Engineer: The target is the sulfurtransferase complex subunit TusD from Gammaproteobacteria.

Target sequence: MKVLVIVNHAPWGGTLGLTALRLSRAMAADGLQLAAVFFREEGVYQCQPGRTSDAGTPDLATAWGELARECGVPLLLCSSASQRRLPSPPANDFREAGLAEVFELMEGCDRVVSF

Starting minibinder: SRLIEPNAELAKYLVKILVEDMKAAGATSEEAIEEVADEILDLVSPPDGRRLTEEERAELRAIVKEMLREALAQ

Structure prediction before any mutation:
């Protein structure tokens, strides 16, 4: 089973980003194929270190980067959301992607899950 | 359509994750199970934007609630 994970929510103000990370780790550990994690809207803030506001929660940007390096999972930021919301292009393990690339990935997936 | 099997497979991962949180919070009532089941159903939508029929959603909801009950009983 091949899965695309979409994250719409910021790393603060709730647990959806952490749940998305935990789901992605669990699926990768079971050998399911993650096509990518795609960050949209406020989800583009997930790429920023130090933005997790909840006590006891790990730094989500760092944790996403670990997943990407360990399991070969692409971390994709919506180009328009990234350019509108972020002060500079992403550094480290995240990169911008356009709709054409994302649609191509979705065509190859059995499921999409959105946070 | 055949949407139930793939959604139930994804739901298993979410059940395991969220049951850990439910146990840590002491949130093991039937009301908590219903709330968490609805949260899981909202996350496992079909990729083409098609909404589950009322019948499909009800079937998946029953499956997810039973998974939550079983995991909480352990």
């Amino acid at each position: 089973m091949k899965v695309l994970v979409i994250v719409n929510h910021a790393p603060w103000g709730g647990t959806l980003g952490l749940t998305a990370l935990r789901l992605s780790r669990a699926m990768a550990a079971d050998g399911l194929q993650l096509a990518a994690v795609f960050f949209r809207e406020e989800g583009v803030y997930q790429c920023q270190p130090g933005r997790t506001s909840d006590a006891g929660t790990p730094d989500l940007a760092t944790a996403w980067g670990e997943l990407a390096r360990e399991c070969g999972v692409p971390l994709l930021l919506c180009s328009s959301a990234s350019q509108r919301r972020l002060p500079s292009p992403p550094a480290n393990d995240f990169r911008e992607a356009g709709l054409a690339e994302v649609f191509e990935l979705m065509e190859g997936c059995d499921r999409v899950v959105s946070f | 359509s055949r949407l139930i099997e793939p959604n139930a497979e994804l739901a298993k991962y979410l059940v395991k994750i969220l049951v850990e949180d439910m146990k840590a919070a002491g949130a093991t009532s039937e009301e908590a199970i219903e709330e968490v089941a609805d949260e899981i159903l909202d996350l496992v939508s079909p990729p083409d934007g098609r909404r589950l029929t009322e019948e499909e959603r009800a079937e998946l909801r029953a499956i997810v609630k039973e998974m939550l009950r079983e995991a909480l009983a352990q």

Analyst: Every structure and outcome here is a computed prediction, not a measurement.

Engineer: With the starting binder as our template, what do the swaps L14V and P47L do to complex formation?

Analyst: It is predicted to be strongly disfavoured. Binder L14, in helix 1, rests against target L23 and F115, while loop residue P47 meets target R111. The variant has no reliable placement. Valine may be too short for that hydrophobic patch, but losing the proline could also matter.

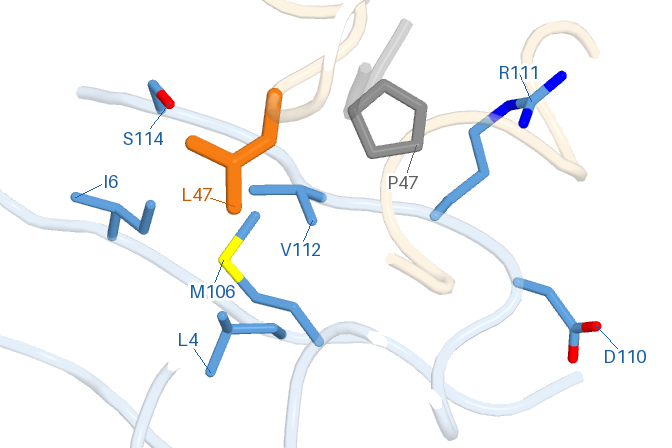
P47L laid onto the template's pose near target M106, R111 and V112, with the old side chain gray, the new one orange and target residues blue. In every panel, a dashed line is a polar contact in that particular model; the text counts only contacts that most of the models share.

Engineer: Is the variant with L3W and E20N worse at binding than the template?

Analyst: Yes, it is predicted to be worse. In helix 1, L3 only grazes target R111, whereas E20 forms a salt bridge with target R22. Neutral asparagine cannot supply that charge pairing, a plausible cost, though the variant's pose is uncertain and neither swap is isolated.

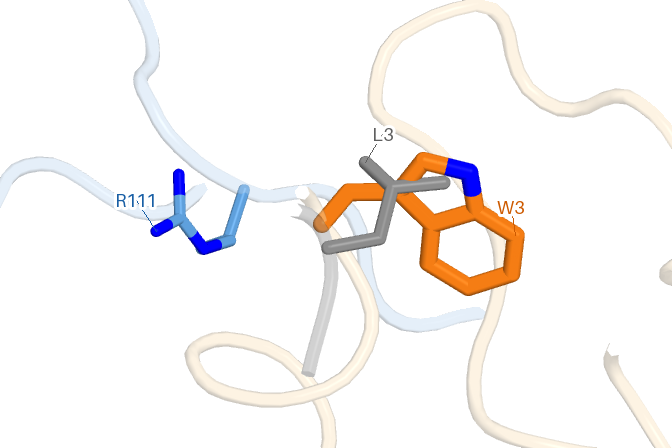
L3W beside target R111.

Engineer: Y13H: keep or toss, binding-wise?

Analyst: Toss; predicted binding worsens sharply. From helix 1, Y13 lies across target L23, A26, M27, D30 and L32 and hydrogen-bonds to D30. No dependable pose emerges with histidine. In this template, the smaller, more polar ring may cover too little of that surface.

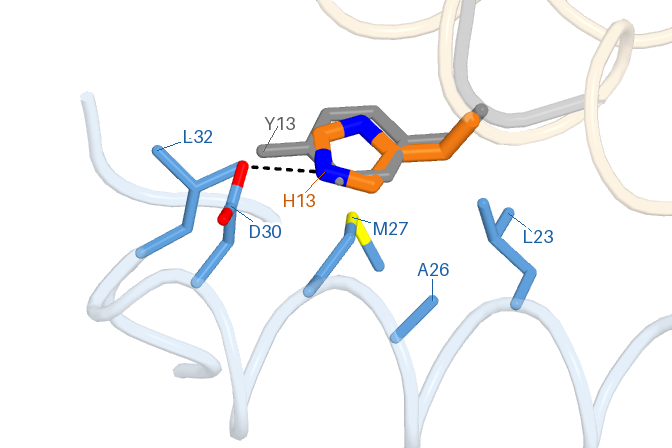
Y13H among target L23, A26, M27, D30 and L32.

Engineer: Would I17Y hurt how this binder sticks?

Analyst: Yes, it's predicted to hurt badly. Binder I17, a helical turn further along, nestles against target R22 and L23, with a backbone hydrogen bond to R22. The variant cannot be placed with confidence, perhaps because tyrosine is too bulky to sit against the target's helix there.

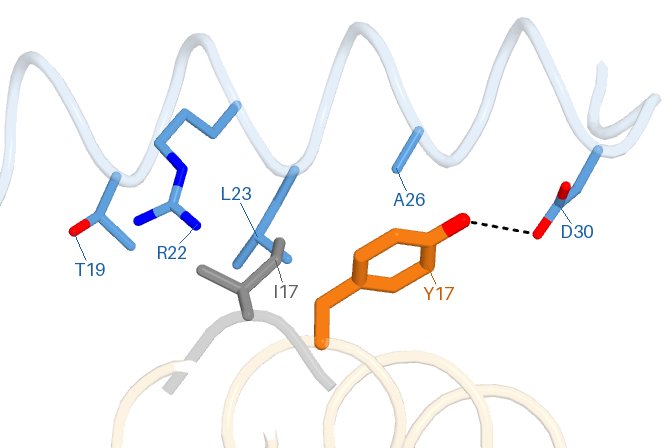
I17Y near target T19, R22, L23 and A26.

Engineer: How does L43A affect complex formation?

Analyst: It is predicted to be strongly favoured, and this variant becomes the template. L43, in helix 2, leans on target F115. Alanine keeps that contact, and its backbone hydrogen-bonds to the backbone of target S114. A smaller side chain may let the binder settle more comfortably against this strand.

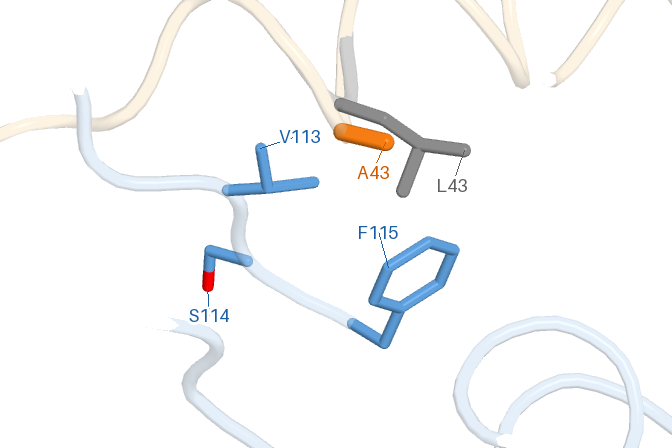
L43A beside target V113, S114 and F115.

Engineer: Does the variant with P6D and A43D bind worse than the new template?

Analyst: Yes, far worse in the predictions. P6, in helix 1, contacts target R111, and A43 sits against target S114 and F115. No trustworthy pose remains. Putting a charge beside the phenyl ring could be costly, although the position 6 swap may share the blame.

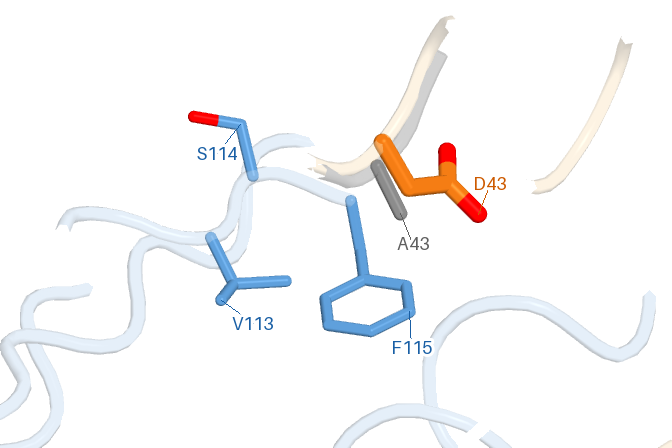
A43D beside target V113, S114 and F115.

Engineer: Do we keep or toss L18N?

Analyst: Toss; modelled binding is much weaker. L18, in helix 1, only brushes target T19, and asparagine makes no lasting target contact. The contacts don't explain so large a loss; the leucine may instead support the binder's own fold.

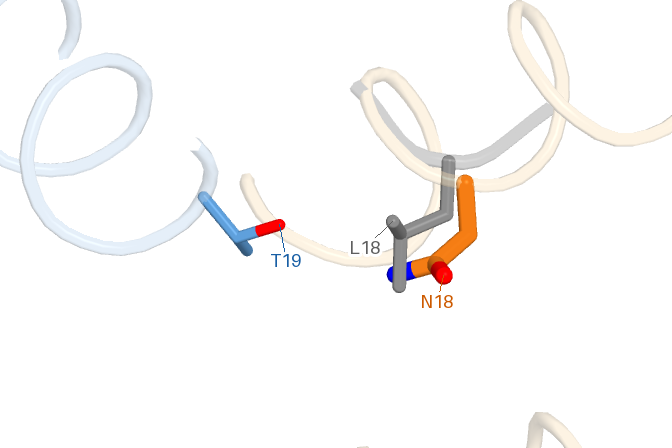
L18N near target T19.

Engineer: Would A43M hurt binding?

Analyst: Yes, it's predicted to hurt. Like alanine, methionine touches target F115 and makes the backbone hydrogen bond with target S114. Binder R2 even gains a backbone hydrogen bond to target R111. Those contacts don't account for the decline, but the longer side chain may fit less easily.

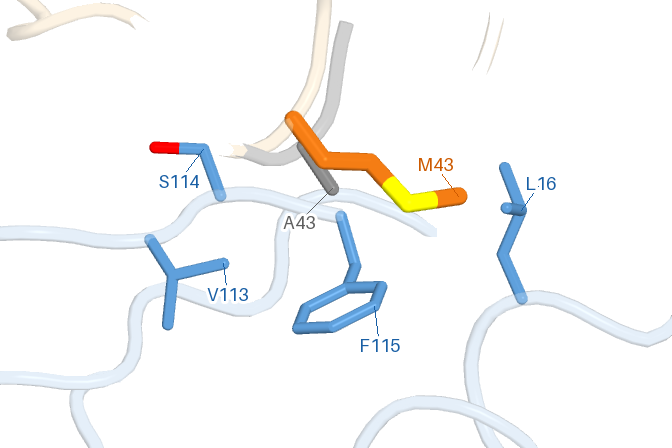
A43M with target L16, V113, S114 and F115.

Engineer: What is the outlook for complex formation with E9W?

Analyst: It is predicted to be heavily disfavoured. In this template E9, in helix 1, makes only glancing contact with target M1, and the variant has no convincing pose. Losing so slight a contact explains little, so the bulky indole itself may be the difficulty.

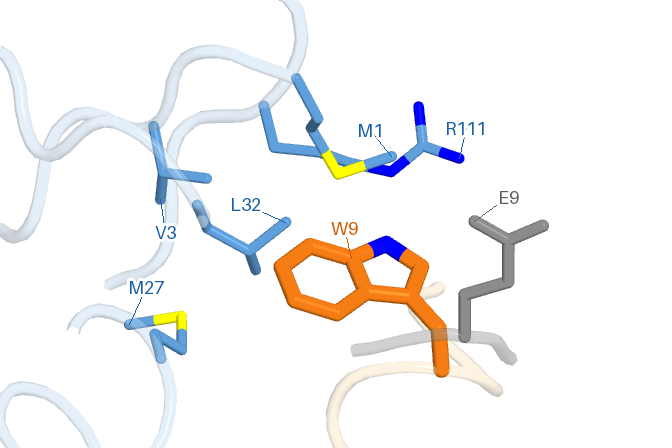
E9W near target M1, V3, M27, L32 and R111.

Engineer: Is Y13A worse at binding than the template?

Analyst: Yes, it is computed to be far worse. Alanine can neither span the target surface from L23 to L32 as tyrosine does nor offer a side-chain hydrogen bond to target D30. That is a likely reason, though the variant's placement is unresolved.

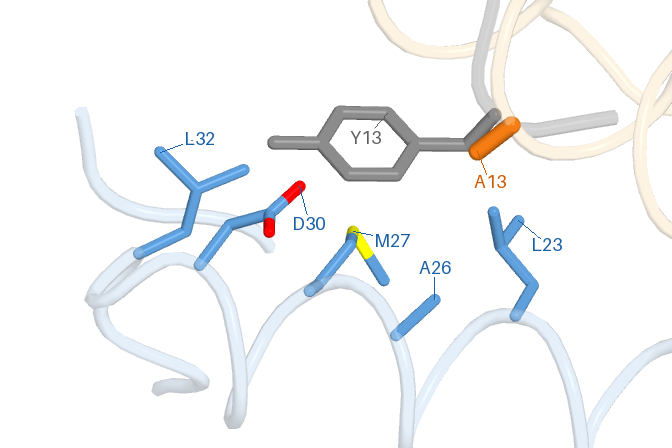
Y13A among target L23, A26, M27, D30 and L32.

Engineer: L10F with P46Y: keep or toss?

Analyst: Toss; binding is expected to worsen. Binder position 10, in helix 1, trades target M1 and R111 for V3, M27 and V113, while loop position 46 moves from target V112 to R111. Binder S45 gains a backbone hydrogen bond with target V112, and P47 reaches target M106 and C109. However, binder P6 loses target R111 and A43 loses target F115. The added rings seem to shift the interface, and either could be responsible.

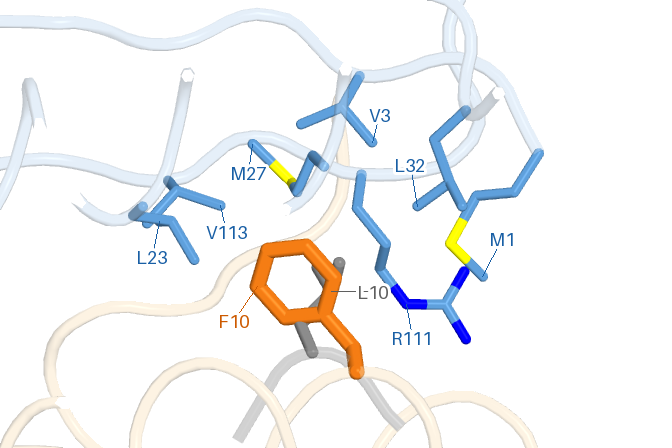
L10F among target M1, V3, M27, R111 and V113.

Engineer: Would L10I hurt the binder's grip?

Analyst: No, it's predicted to help, and it joins L43A in the template. Isoleucine retains leucine's contacts with target M1 and R111 while also reaching V3, L23, M27 and V113. The two side chains are the same size, so branching nearer the backbone probably suits this hydrophobic pocket between the target's helix and strands.

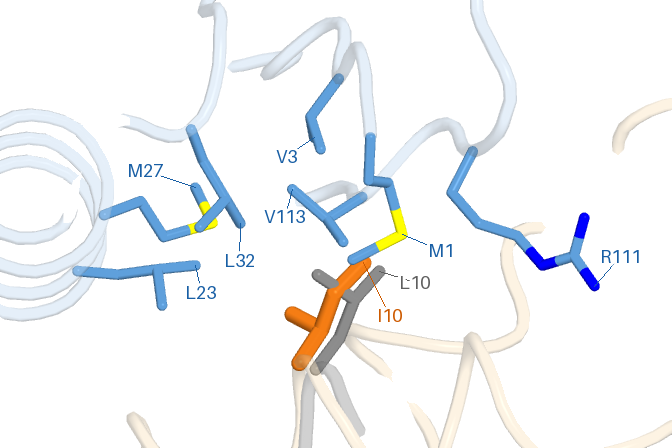
L10I among target M1, V3, L23, M27, R111 and V113.

Engineer: Predict the effect of E9R together with Y13H on complex formation.

Analyst: It is predicted to be favoured, and both swaps enter the template. E9 rests on target M1, whereas R9 forms a salt bridge with target D30, hydrogen-bonds to its backbone and touches target L32. H13 keeps target A26 and D30, including the hydrogen bond, but gives up L23, M27 and L32. Binder P6 also gains target M1.

Histidine alone fares badly in the starting binder, so arginine may compensate for the smaller ring. However, I10 and A43 are also present now, and neither new swap can take sole credit.

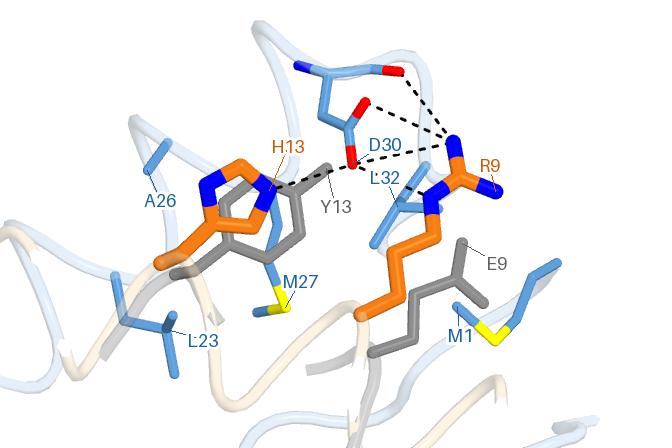
E9R and Y13H near target M1, A26, D30 and L32.

Engineer: Is L14E a worse binder than that template?

Analyst: Yes, by a wide predicted margin. Leucine sits against target L23 and F115, and the glutamate variant finds no reliable pose. A carboxylate there would probably shed water without finding a charged partner in return.

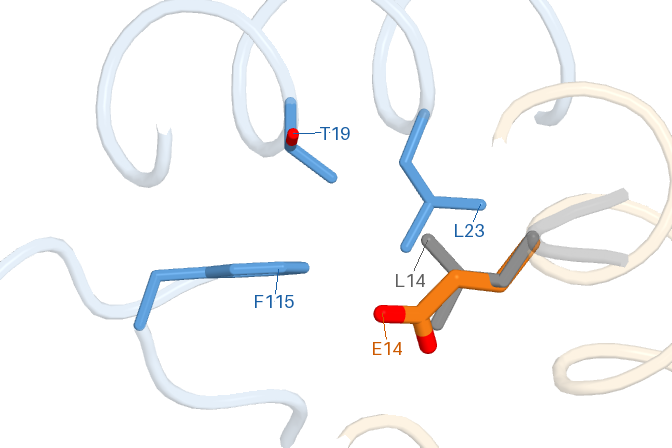
L14E near target T19, L23 and F115.

Engineer: Keep or toss P6E with R9E?

Analyst: Toss; predicted binding worsens. E6 keeps proline's contacts with target M1 and R111 and adds a salt bridge to R111, but lies near negatively charged target D110. E9 returns to target M1, replacing attraction to target D30 with a like charge. Binder L3 also loses its backbone hydrogen bond to target R111, and P46 loses target V113. Repulsion at either swapped position may outweigh the new bridge.

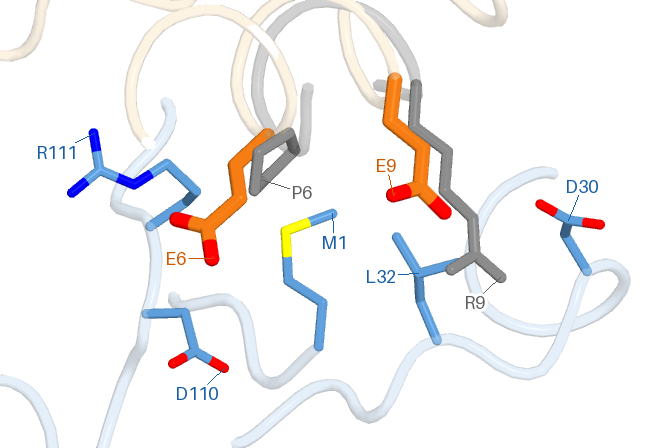
P6E and R9E with target M1, D30, D110 and R111.

Engineer: Would D42P hurt how it sticks?

Analyst: Yes, it's predicted to hurt greatly. Either residue at this helix 2 position only skims target S114. Elsewhere, binder N7 gains packing against target M1 and R111, and E39 against target L16, while binder P6 loses M1 and R111 and L3 loses its bond to R111. Proline lacks the backbone NH that a helix relies on, so it may distort the binder.

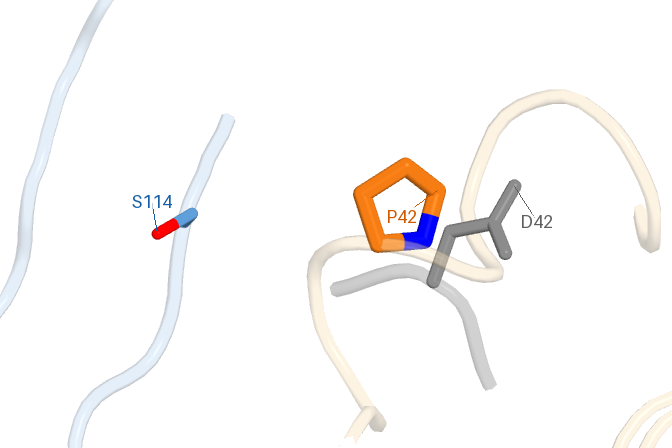
D42P beside target S114.

Engineer: What does A43L do to complex formation?

Analyst: It is predicted to be strongly disfavoured. Leucine preserves the contact with target F115 and the backbone bond to S114, so that bond alone cannot explain alanine's advantage. Binder P46 loses target V112, V113 and S114, although binder N7, S45 and P47 gain contacts with target R111, V112 and D110, respectively. The extra bulk may displace the neighbouring loop.

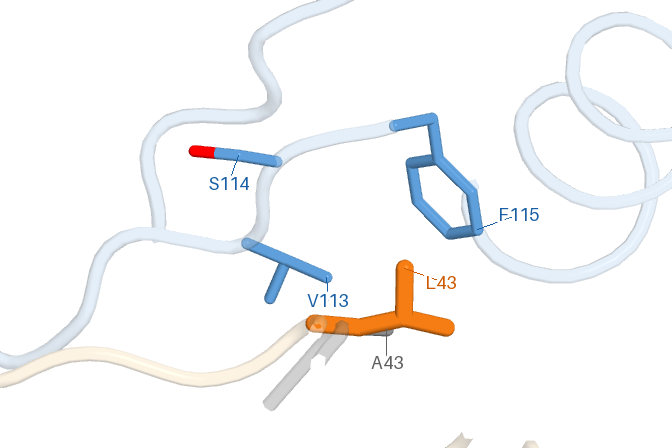
A43L beside target V113, S114 and F115.

Engineer: Is the variant with L14W and D42S worse at binding?

Analyst: Yes, it is predicted to be much worse. W14 keeps target L23 and F115 and adds V113, while S42 loses the faint contact with target S114. Binder I10 lets go of target V3 and L23, and A43 of target F115. Tryptophan may crowd out its neighbours, though the serine's effect cannot be separated.

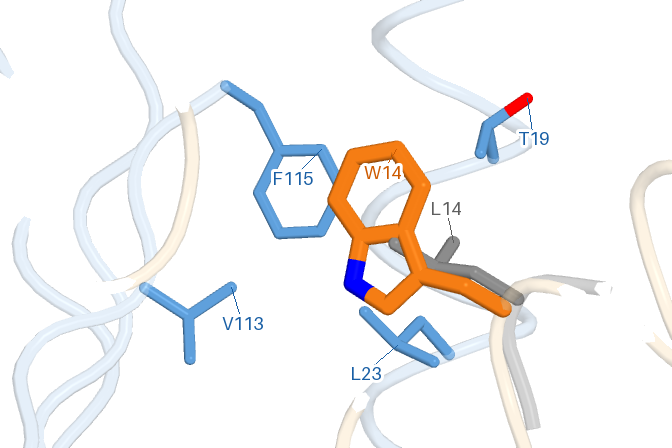
L14W among target T19, L23, V113 and F115.

Engineer: Which design is best overall?

Analyst: The one carrying E9R, L10I, Y13H and L43A. It is predicted to bind far better than the start, with a confidently modelled interface.

Its sequence: SRLIEPNARIAKHLVKILVEDMKAAGATSEEAIEEVADEILDAVSPPDGRRLTEEERAELRAIVKEMLREALAQ

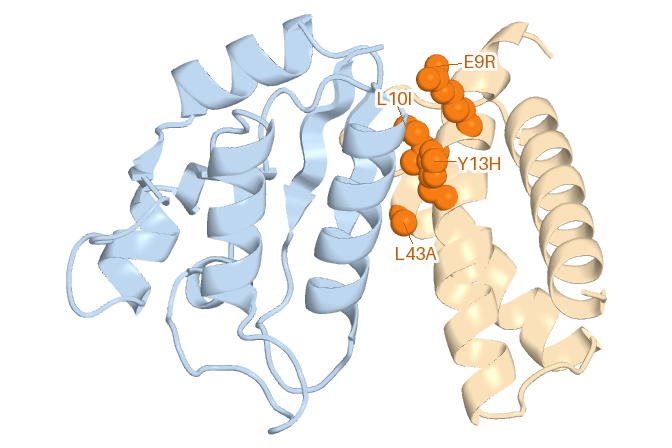
The whole final complex, with the target pale blue, the binder pale orange and side chains that differ from the start as orange spheres.

Engineer: What does this target want from a binder?

Analyst: Along binder helix 1, the predictions favour medium-sized aliphatic side chains: I10 in the pocket around target V3, M27 and V113, L14 against target L23 and F115, and I17 against target R22 and L23. Polar partners flank them, with binder R9 and H13 together engaging target D30, and binder E20 and D21 pairing with target R22.

Beside the target's strand, they favour a small alanine at binder position 43, with P46 lying along target V112 to S114. In the final model, binder L3, P6 and N7 also hold target R111, and binder D48 forms a salt bridge with target R40.

The predictions argue against large aromatics at binder positions 9 and 17, alanine at 13, glutamate at 14, asparagine at 18, proline at 42 and bulk at 43. Aromatics at 10 and 14, and acids at 6 and 43, also look unfavourable, though that evidence comes only from paired swaps.